The target was the Rho-binding antiterminator from Serratia.

Target sequence: MNAYQPINCDLHDHLEIACLYSWVLKIELDDGKVITAKPITTLTQPGDGEFLILDDGGDRVSIRLDYIHAITHLDKNKLIHRIVFK

Starting antibody Fv, numbered sequentially along each chain: VH: EVQLVESGGGLVQPGGSLRLSCAASGFTSRRHIDSWVRQAPGKGLEWVASIIGFIGEFDYADSVKGRFTISADTSKNTAYLQMNSLRAEDTAVYYCARADIKGLHSDLWGQGTLVTVSS VL: DIQMTQSPSSLSASVGDRVTITCRASQDTNDKLAWYQQKPGKAPKLLIYSADNLQSGVPSRFSGSGSGTDFTLTISSLQPEDFATYYCQQLYPFRTTFGQGTKVEIK

Predicted structure:
Amino acid sequence: MNAYQPINCDLHDHLEIACLYSWVLKIELDDGKVITAKPITTLTQPGDGEFLILDDGGDRVSIRLDYIHAITHLDKNKLIHRIVFK
Amino acid sequence: EVQLVESGGGLVQPGGSLRLSCAASGFTSRRHIDSWVRQAPGKGLEWVASIIGFIGEFDYADSVKGRFTISADTSKNTAYLQMNSLRAEDTAVYYCARADIKGLHSDLWGQGTLVTVSS
Amino acid sequence: DIQMTQSPSSLSASVGDRVTITCRASQDTNDKLAWYQQKPGKAPKLLIYSADNLQSGVPSRFSGSGSGTDFTLTISSLQPEDFATYYCQQLYPFRTTFGQGTKVEIK
């Protein structure tokens, strides 16, 4: 587990807004894993970093923000806005 | 004191185009959402489009999707509405409004710009 | 999209009357609901945000209540300057909608 590297504040803002609006996100991780879930909140764990908490079909999922490669807001009209983190 | 000023309205034929501008004077939070809301003569308020400029997210009412484009220029503190393929039912006063993202409520409104689509 | 139904569409009341206007949403709004006042030829003015929070500078005779799908704007003692049209707006999720409006006439 590498030391946490803070992400760009604009990208943190995007996650915060997605939580506020409960936007279903497709999340691409650095290792190639993909998670599609509803974001709940961000939280900071002192000493460990910042995390995105998601609801995946009733299961809680926690992702450290610096492992996120990209997110996509899934739109029912199929207009997709993919945001690359790194 | 912050003011929103719309411009770019006018008379246009059906099928024509107009570009509306909403310029903010004075300081507002960077964390805001800009919206266009229209009101046809004697009718109620209708949301048209919104943009969250600081994260680049936007959406449109179904009645204008594919014809209108919302954008923002943060360096000019200005939002735009490009209106193409205009129809008579687009005739309205167009207001721009700005909301603080935390409250999700529009506390700043311009005075409106009239768009008339008529032969 | 969430549909907003306001009632009544219009009402007449005397100065000093208590006025209530209701707004019903087709789905849960997560209390992201605002109320606006609009006078003829003017832009809307925010009165209430997040269902029950009074905007700064708005008289305390205005109040909002309700949650989920059912919301009420109350004017506890109607004043002559309250003659206007009132709109509710839901802001959840991002695609927003207005109620049809309620015209308040002083008689």
């Amino acid at each position: 587990m590498n030391a946490y590297q803070p992400i760009n504040c604009d990208l943190h803002d995007h996650l915060e807004i997605a939580c506020l609006y409960s936007w279903v996100l497709k999340i691409e991780l650095d290792d190639g894993k993909v998670i599609t879930a509803k974001p709940i909140t961000t939280l900071t764990q002192p000493g460990d970093g910042e995390f995105l908490i998601l609801d995946d079909g009733g299961d809680r999922v926690s992702i450290r923000l610096d492992y996120i490669h990209a997110i996509t807001h899934l739109d029912k009209n199929k207009l997709i806005h993919r945001i690359v983190f790194k | 004191e912050v003011q929103l000023v719309e411009s770019g309205g006018g008379l246009v034929q059906p099928g024509g185009s107009l570009r509306l501008s909403c310029a903010a004077s004075g300081f507002t939070s960077r964390r805001h959402i800009d919206s266009w809301v229209r009101q046809a003569p004697g009718k109620g308020l209708e949301w048209v489009a919104s943009i969250i400029g600081f994260i680049g997210e936007f959406d449109y009412a179904d009645s204008v999707k594919g014809r209108f484009t919302i954008s923002a220029d943060t360096s000019k503190n200005t939002a735009y509405l490009q209106m193409n393929s205009l129809r008579a039912e687009d005739t309205a006063v167009y207001y721009c409004a700005r909301a603080d993202i935390k409250g999700l409520h529009s506390d700043l409104w311009g005075q409106g710009t009239l768009v008339t689509v008529s032969s | 999209d969430i549909q907003m139904t306001q009632s009544p569409s219009s009402l007449s009341a005397s100065v000093g009357d208590r006025v209530t206007i209701t707004c019903r949403a087709s789905q849960d709004t997560n209390d992201k609901l605002a109320w606006y006042q609009q006078k003829p030829g003017k832009a809307p003015k925010l009165l209430i945000y997040s269902a029950d929070n009074l905007q700064s500078g708005v008289p305390s005779r205005f109040s909002g209540s309700g949650s989920g799908t059912d919301f009420t704007l109350t004017i506890s003692s109607l004043q002559p300057e309250d003659f206007a049209t009132y709109y509710c707006q839901q802001l959840y999720p991002f695609r927003t909608t207005f109620g049809q409006g309620t015209k308040v006439e002083i008689k």

All structures and binding effects described here came from computational prediction, not laboratory measurement.

## Round 1

With heavy-chain F54V/E57I/L104R, the complex was predicted to form about as readily as before. V54 only grazed target D13 and I17, where phenylalanine had packed. I57 kept target W23 but lost the glutamate's hydrogen bond to H81, while R104 gained one to the target's L20 backbone. Gains and losses may have cancelled, and the starting design remained the reference.

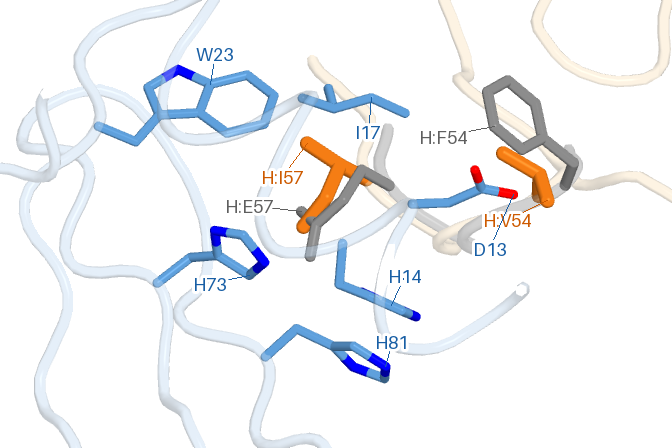
Heavy-chain E57I and F54V near target D13, H14, I17, W23, H73 and H81, with old side chains gray, new ones orange and target residues blue. Dashes in these pictures mark polar contacts in a single prediction; the text follows the consensus of the predictions, so the two can differ.

## Round 2

Here heavy-chain G56N/E57I/L104R raised predicted binding and became the reference. I57, in CDR-H2, packed against target H14, W23, H73 and H81, a patch of rings that plausibly suits a hydrophobic side chain. R104 again bonded to the target's L20 backbone, and heavy-chain R30 gained a salt bridge to target D13. N56 made no stable contact, so any contribution was probably indirect, perhaps through loop shape.

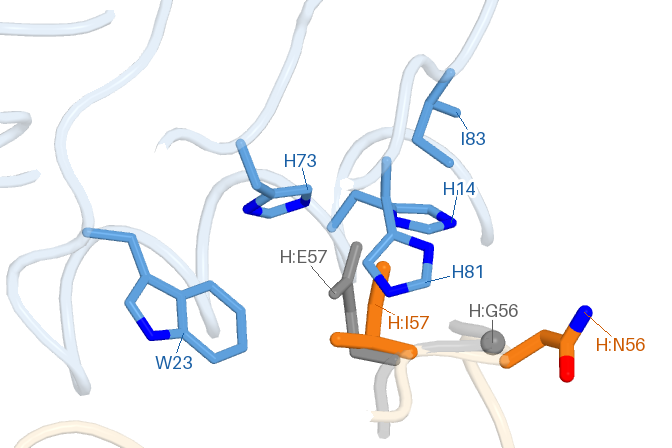
Heavy-chain E57I and G56N with target H14, W23, H73, H81 and I83.

## Round 3

As I read the prediction, heavy-chain R31E/F54M/K102M was a large loss for binding. No reliable pose emerged. R31, in CDR-H1, had formed salt bridges with target D13 and E16, and glutamate would be expected to repel both. However, the mutations also disturbed the residues packing against target I17 and L20, so charge reversal was only the leading suspect.

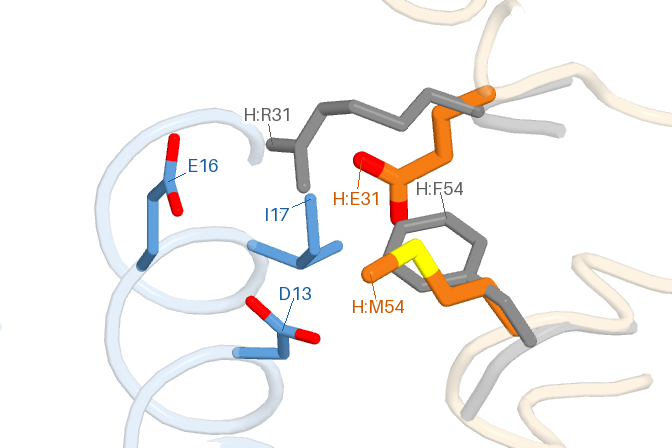
Heavy-chain R31E and F54M laid onto the reference pose, with target D13, E16 and I17.

## Round 4

Heavy-chain F54V/F58S/I101V made predicted binding stronger, and all three mutations were carried forward. Each shrank a side chain and shed contacts. V54 kept only target D13, S58 let go of target H81, and V101 retained just its backbone hydrogen bond to target Y21. Meanwhile heavy-chain I52 reached target I17, I55 reached W23, and heavy-chain D59 no longer sat near the like-charged target D75. Less bulk may have let the loops settle better.

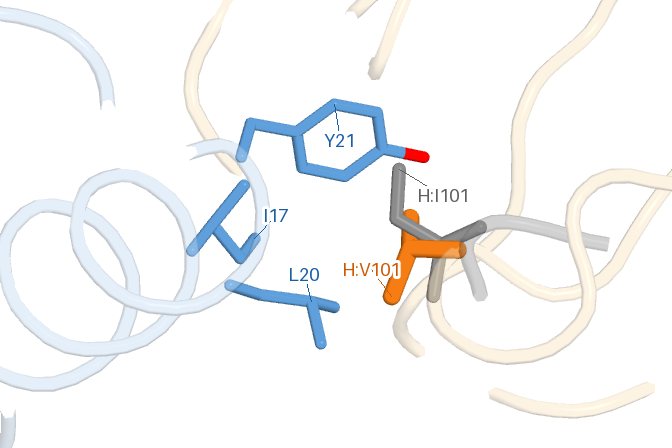
Heavy-chain I101V with target I17, L20 and Y21.

## Round 5

With heavy-chain N56S/V101E/R104Y, the modelled complex formed far less readily, and the pose shifted. E101 lost the backbone bond to target Y21 and placed a charge beside hydrophobic L20, probably a poor match. Y104 preserved the arginine's contacts, and S56 stayed off the target. The shift also brought heavy-chain K65 near target K78, a possible repulsion.

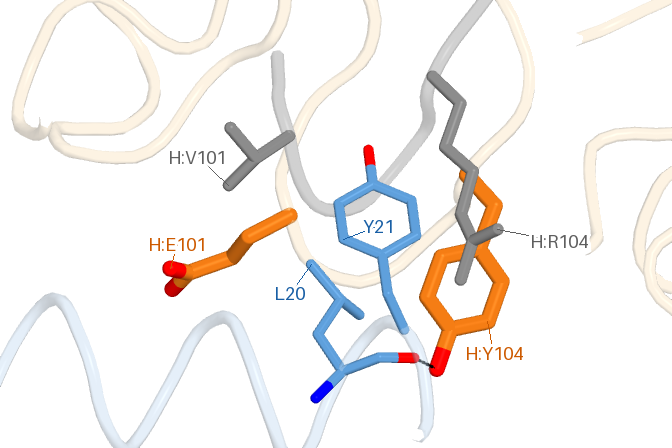
Heavy-chain R104Y and V101E with target L20 and Y21.

## Round 6

Here heavy-chain R31I/R104Y with light-chain F94V sharply lowered predicted binding. I31 touched target I17 but could not replace the salt bridges to D13 and E16. In a shifted pose, Y104 lost target L20 and Y21, and V94 lost Y21 and W23. With several anchors gone together, I could not apportion the damage.

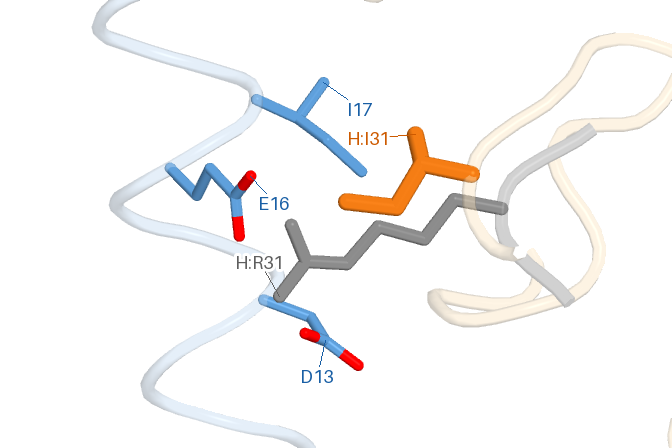
Heavy-chain R31I with target D13, E16 and I17.

## Round 7

To my eye, heavy-chain I33T was a loss for predicted binding. The CDR-H1 isoleucine had only brushed target Y21, whereas threonine hydrogen-bonded to it. But heavy-chain V101 lost its own bond to Y21, and R31 lost its salt bridge to target E16. The new bond seemed to come at the expense of more useful ones.

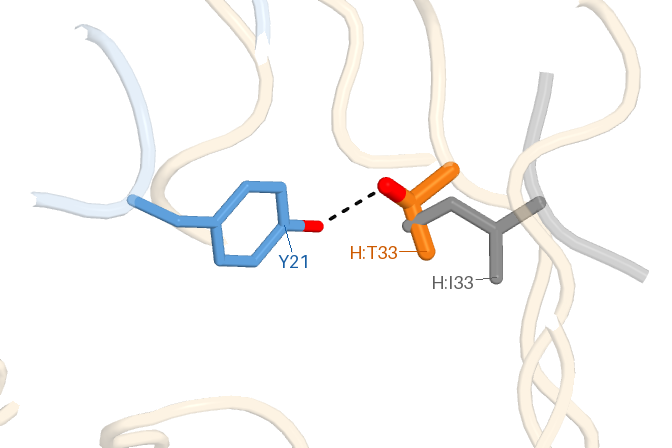
Heavy-chain I33T with target Y21.

## Round 8

Heavy-chain R31L/N56R with light-chain F94I made computed binding much weaker. L31 packed against target E16 and I17 without pairing with either acid, and R56 found no lasting partner. I94 kept target W23 but lost Y21. Adding a positive charge elsewhere apparently did not make up for removing this one.

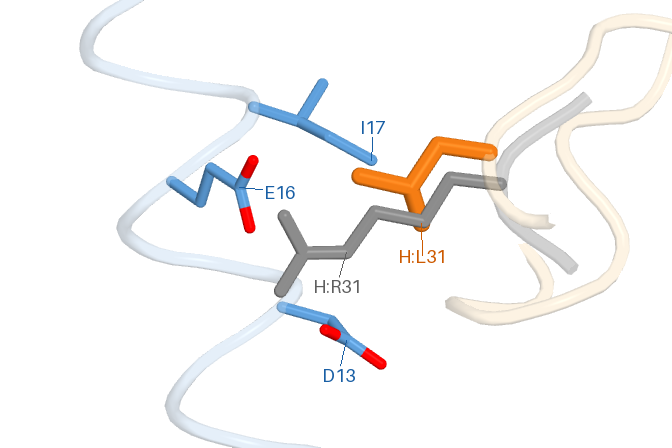
Heavy-chain R31L with target D13, E16 and I17.

## Round 9

With heavy-chain I52Y/V101Y and light-chain F94W, the complex was predicted to form far less readily. The original residues had met target I17, Y21 and W23, and all three replacements were larger aromatics. Crowding seemed likely, although there was no trustworthy pose to confirm it.

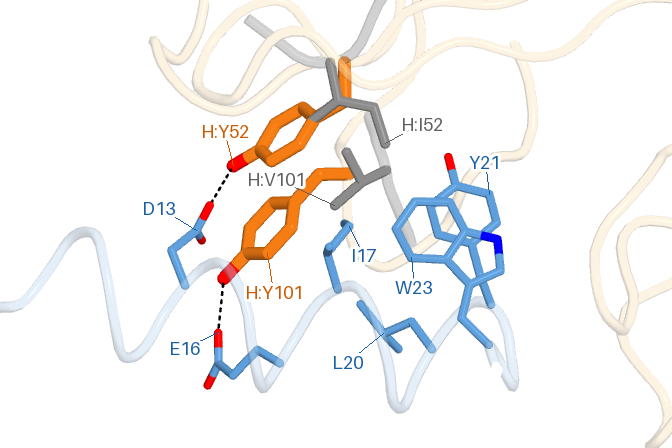
Heavy-chain V101Y and I52Y with target D13, E16, I17, L20, Y21 and W23.

## Round 10

Here light-chain F94L raised predicted binding and gave the new reference. The CDR-L3 phenylalanine had packed against target Y21 and W23. Leucine made no persistent contact, and neighbouring light-chain P93 took up packing on Y21. Heavy-chain I55 lost target W23, and R104 lost its bond to the L20 backbone. The contacts did not explain the gain, though they suggested these interactions were dispensable.

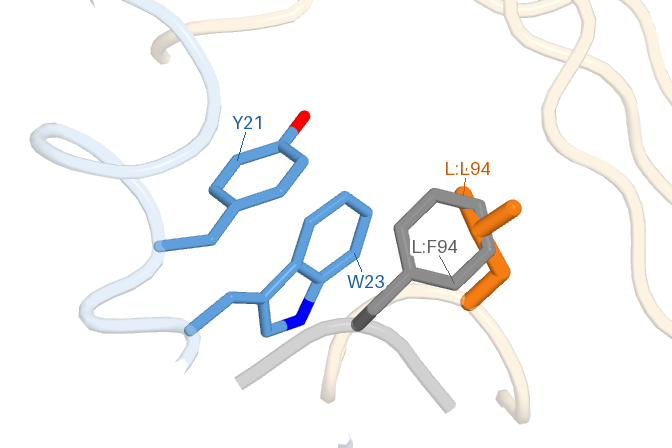
Light-chain F94L with target Y21 and W23.

## Round 11

By my reading of the model, heavy-chain R31L alone was a loss for binding. Arginine had lain along target D13, E16 and I17 while pairing with both acids, and leucine kept only I17. This isolated the position and suggested that hydrophobic packing could not substitute for charge pairing on this helix.

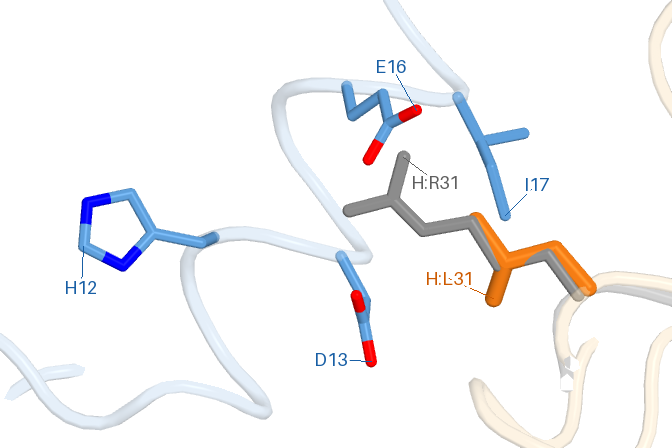
Heavy-chain R31L with target H12, D13, E16 and I17.

## Round 12

Heavy-chain R31G made predicted binding far weaker, leaving no dependable pose. Glycine removed both the charge and the packing against the target helix, and may have loosened the loop. Since leucine had cost less, the arginine's aliphatic stem probably mattered alongside its charged tip.

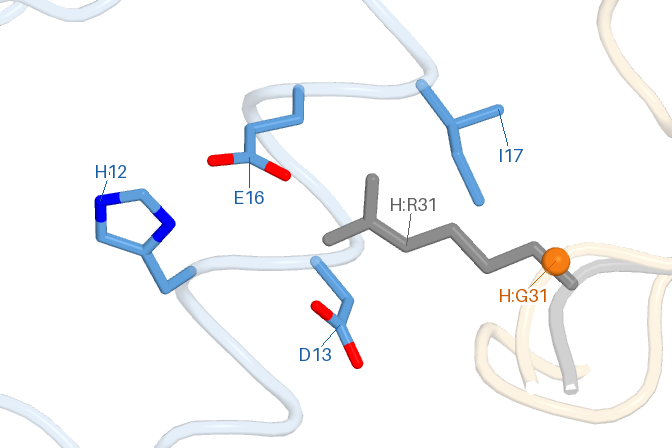
Heavy-chain R31G with target H12, D13, E16 and I17.

## Round 13

With heavy-chain R31Y and light-chain Y92K/P93L, the modelled complex formed less readily. Y31 hydrogen-bonded to target D13 and E16 and kept the packing, but offered no countercharge. K92 gave up the tyrosine's contact with target K76, L93 only skimmed target Y21, and heavy-chain V101 lost its backbone bond to Y21. Either chain could have caused the decline.

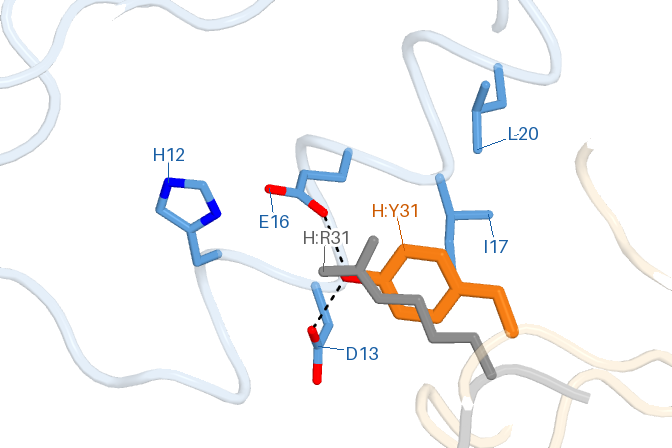
Heavy-chain R31Y with target H12, D13, E16, I17 and L20.

## Round 14

Here heavy-chain I55K/I57T/V101I greatly lowered predicted binding, and no convincing pose remained. I55 had packed against target D13, H14 and I17, and I57 against W23 and H73. Making both polar probably stripped CDR-H2 of its hydrophobic grip. Isoleucine at 101 had been tolerated in earlier references, making it the less likely cause.

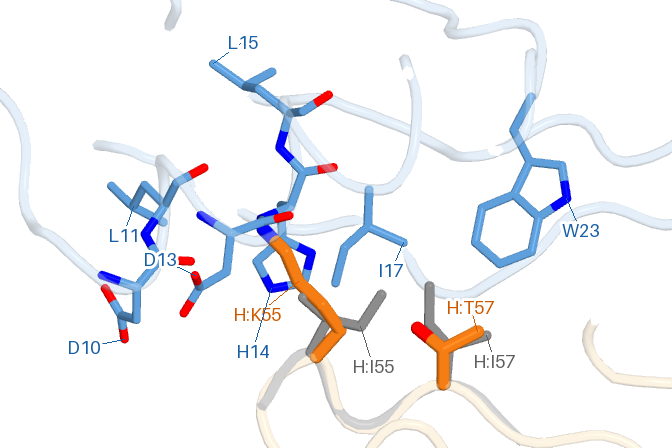
Heavy-chain I55K and I57T laid onto the reference pose, with target D10, L11, D13, H14, L15, I17 and W23.

## Round 15

I took heavy-chain R30Y/R31Y/D59E to be a large predicted loss for binding, with no reliable pose. The tyrosines removed both arginines that had paired with target D13, along with the bridge to E16. D59 had made no stable contact, so the lost positive charges were the likelier explanation.

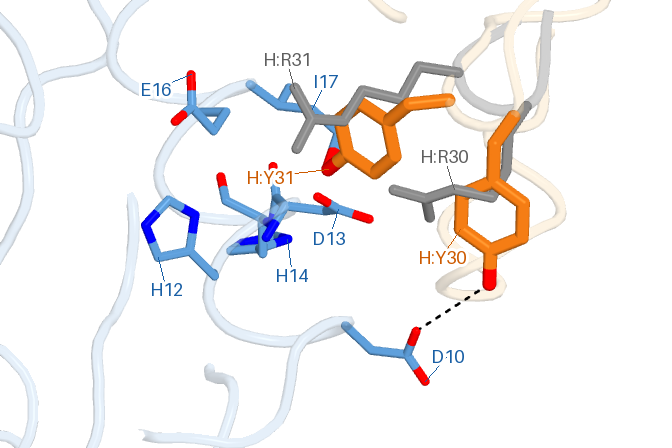
Heavy-chain R31Y and R30Y with target D10, H12, D13, H14, E16 and I17.

## What the target wants

The best design came from round 10 and carried heavy-chain F54V/G56N/E57I/F58S/I101V/L104R with light-chain F94L. It was predicted to bind far better than the start, with moderate confidence in its interface.

Final sequence: VH: EVQLVESGGGLVQPGGSLRLSCAASGFTSRRHIDSWVRQAPGKGLEWVASIIGVINISDYADSVKGRFTISADTSKNTAYLQMNSLRAEDTAVYYCARADVKGRHSDLWGQGTLVTVSS VL: DIQMTQSPSSLSASVGDRVTITCRASQDTNDKLAWYQQKPGKAPKLLIYSADNLQSGVPSRFSGSGSGTDFTLTISSLQPEDFATYYCQQLYPLRTTFGQGTKVEIK

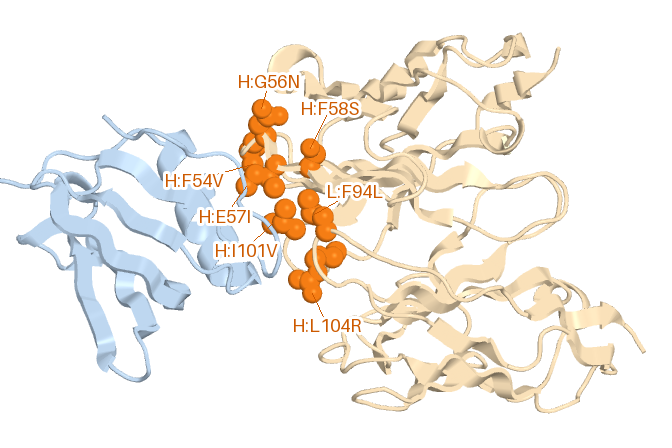
The final complex, with the target pale blue, the binder pale orange and side chains differing from the start as orange spheres.

The predictions favored arginines at heavy-chain 30 and 31 facing target D13 and E16, with the clearest evidence at 31. They favored aliphatic residues at heavy-chain 52, 54, 55 and 57, covering the target's D13, H14 and I17 helix face and extending to W23 and H73. Around target L20 and Y21, the preferred arrangement had a compact heavy-chain V101 bonding through its backbone, with heavy-chain K102 and R104 and light-chain P93 packing alongside. Leucine was preferred to phenylalanine at light-chain 94.

The predictions argued against replacing heavy-chain R31 or putting threonine at 33. More tentatively, since those mutations came in groups, they disfavored polar residues at heavy-chain 55 and 57, an acid at 101, and large aromatics at 52 and 101.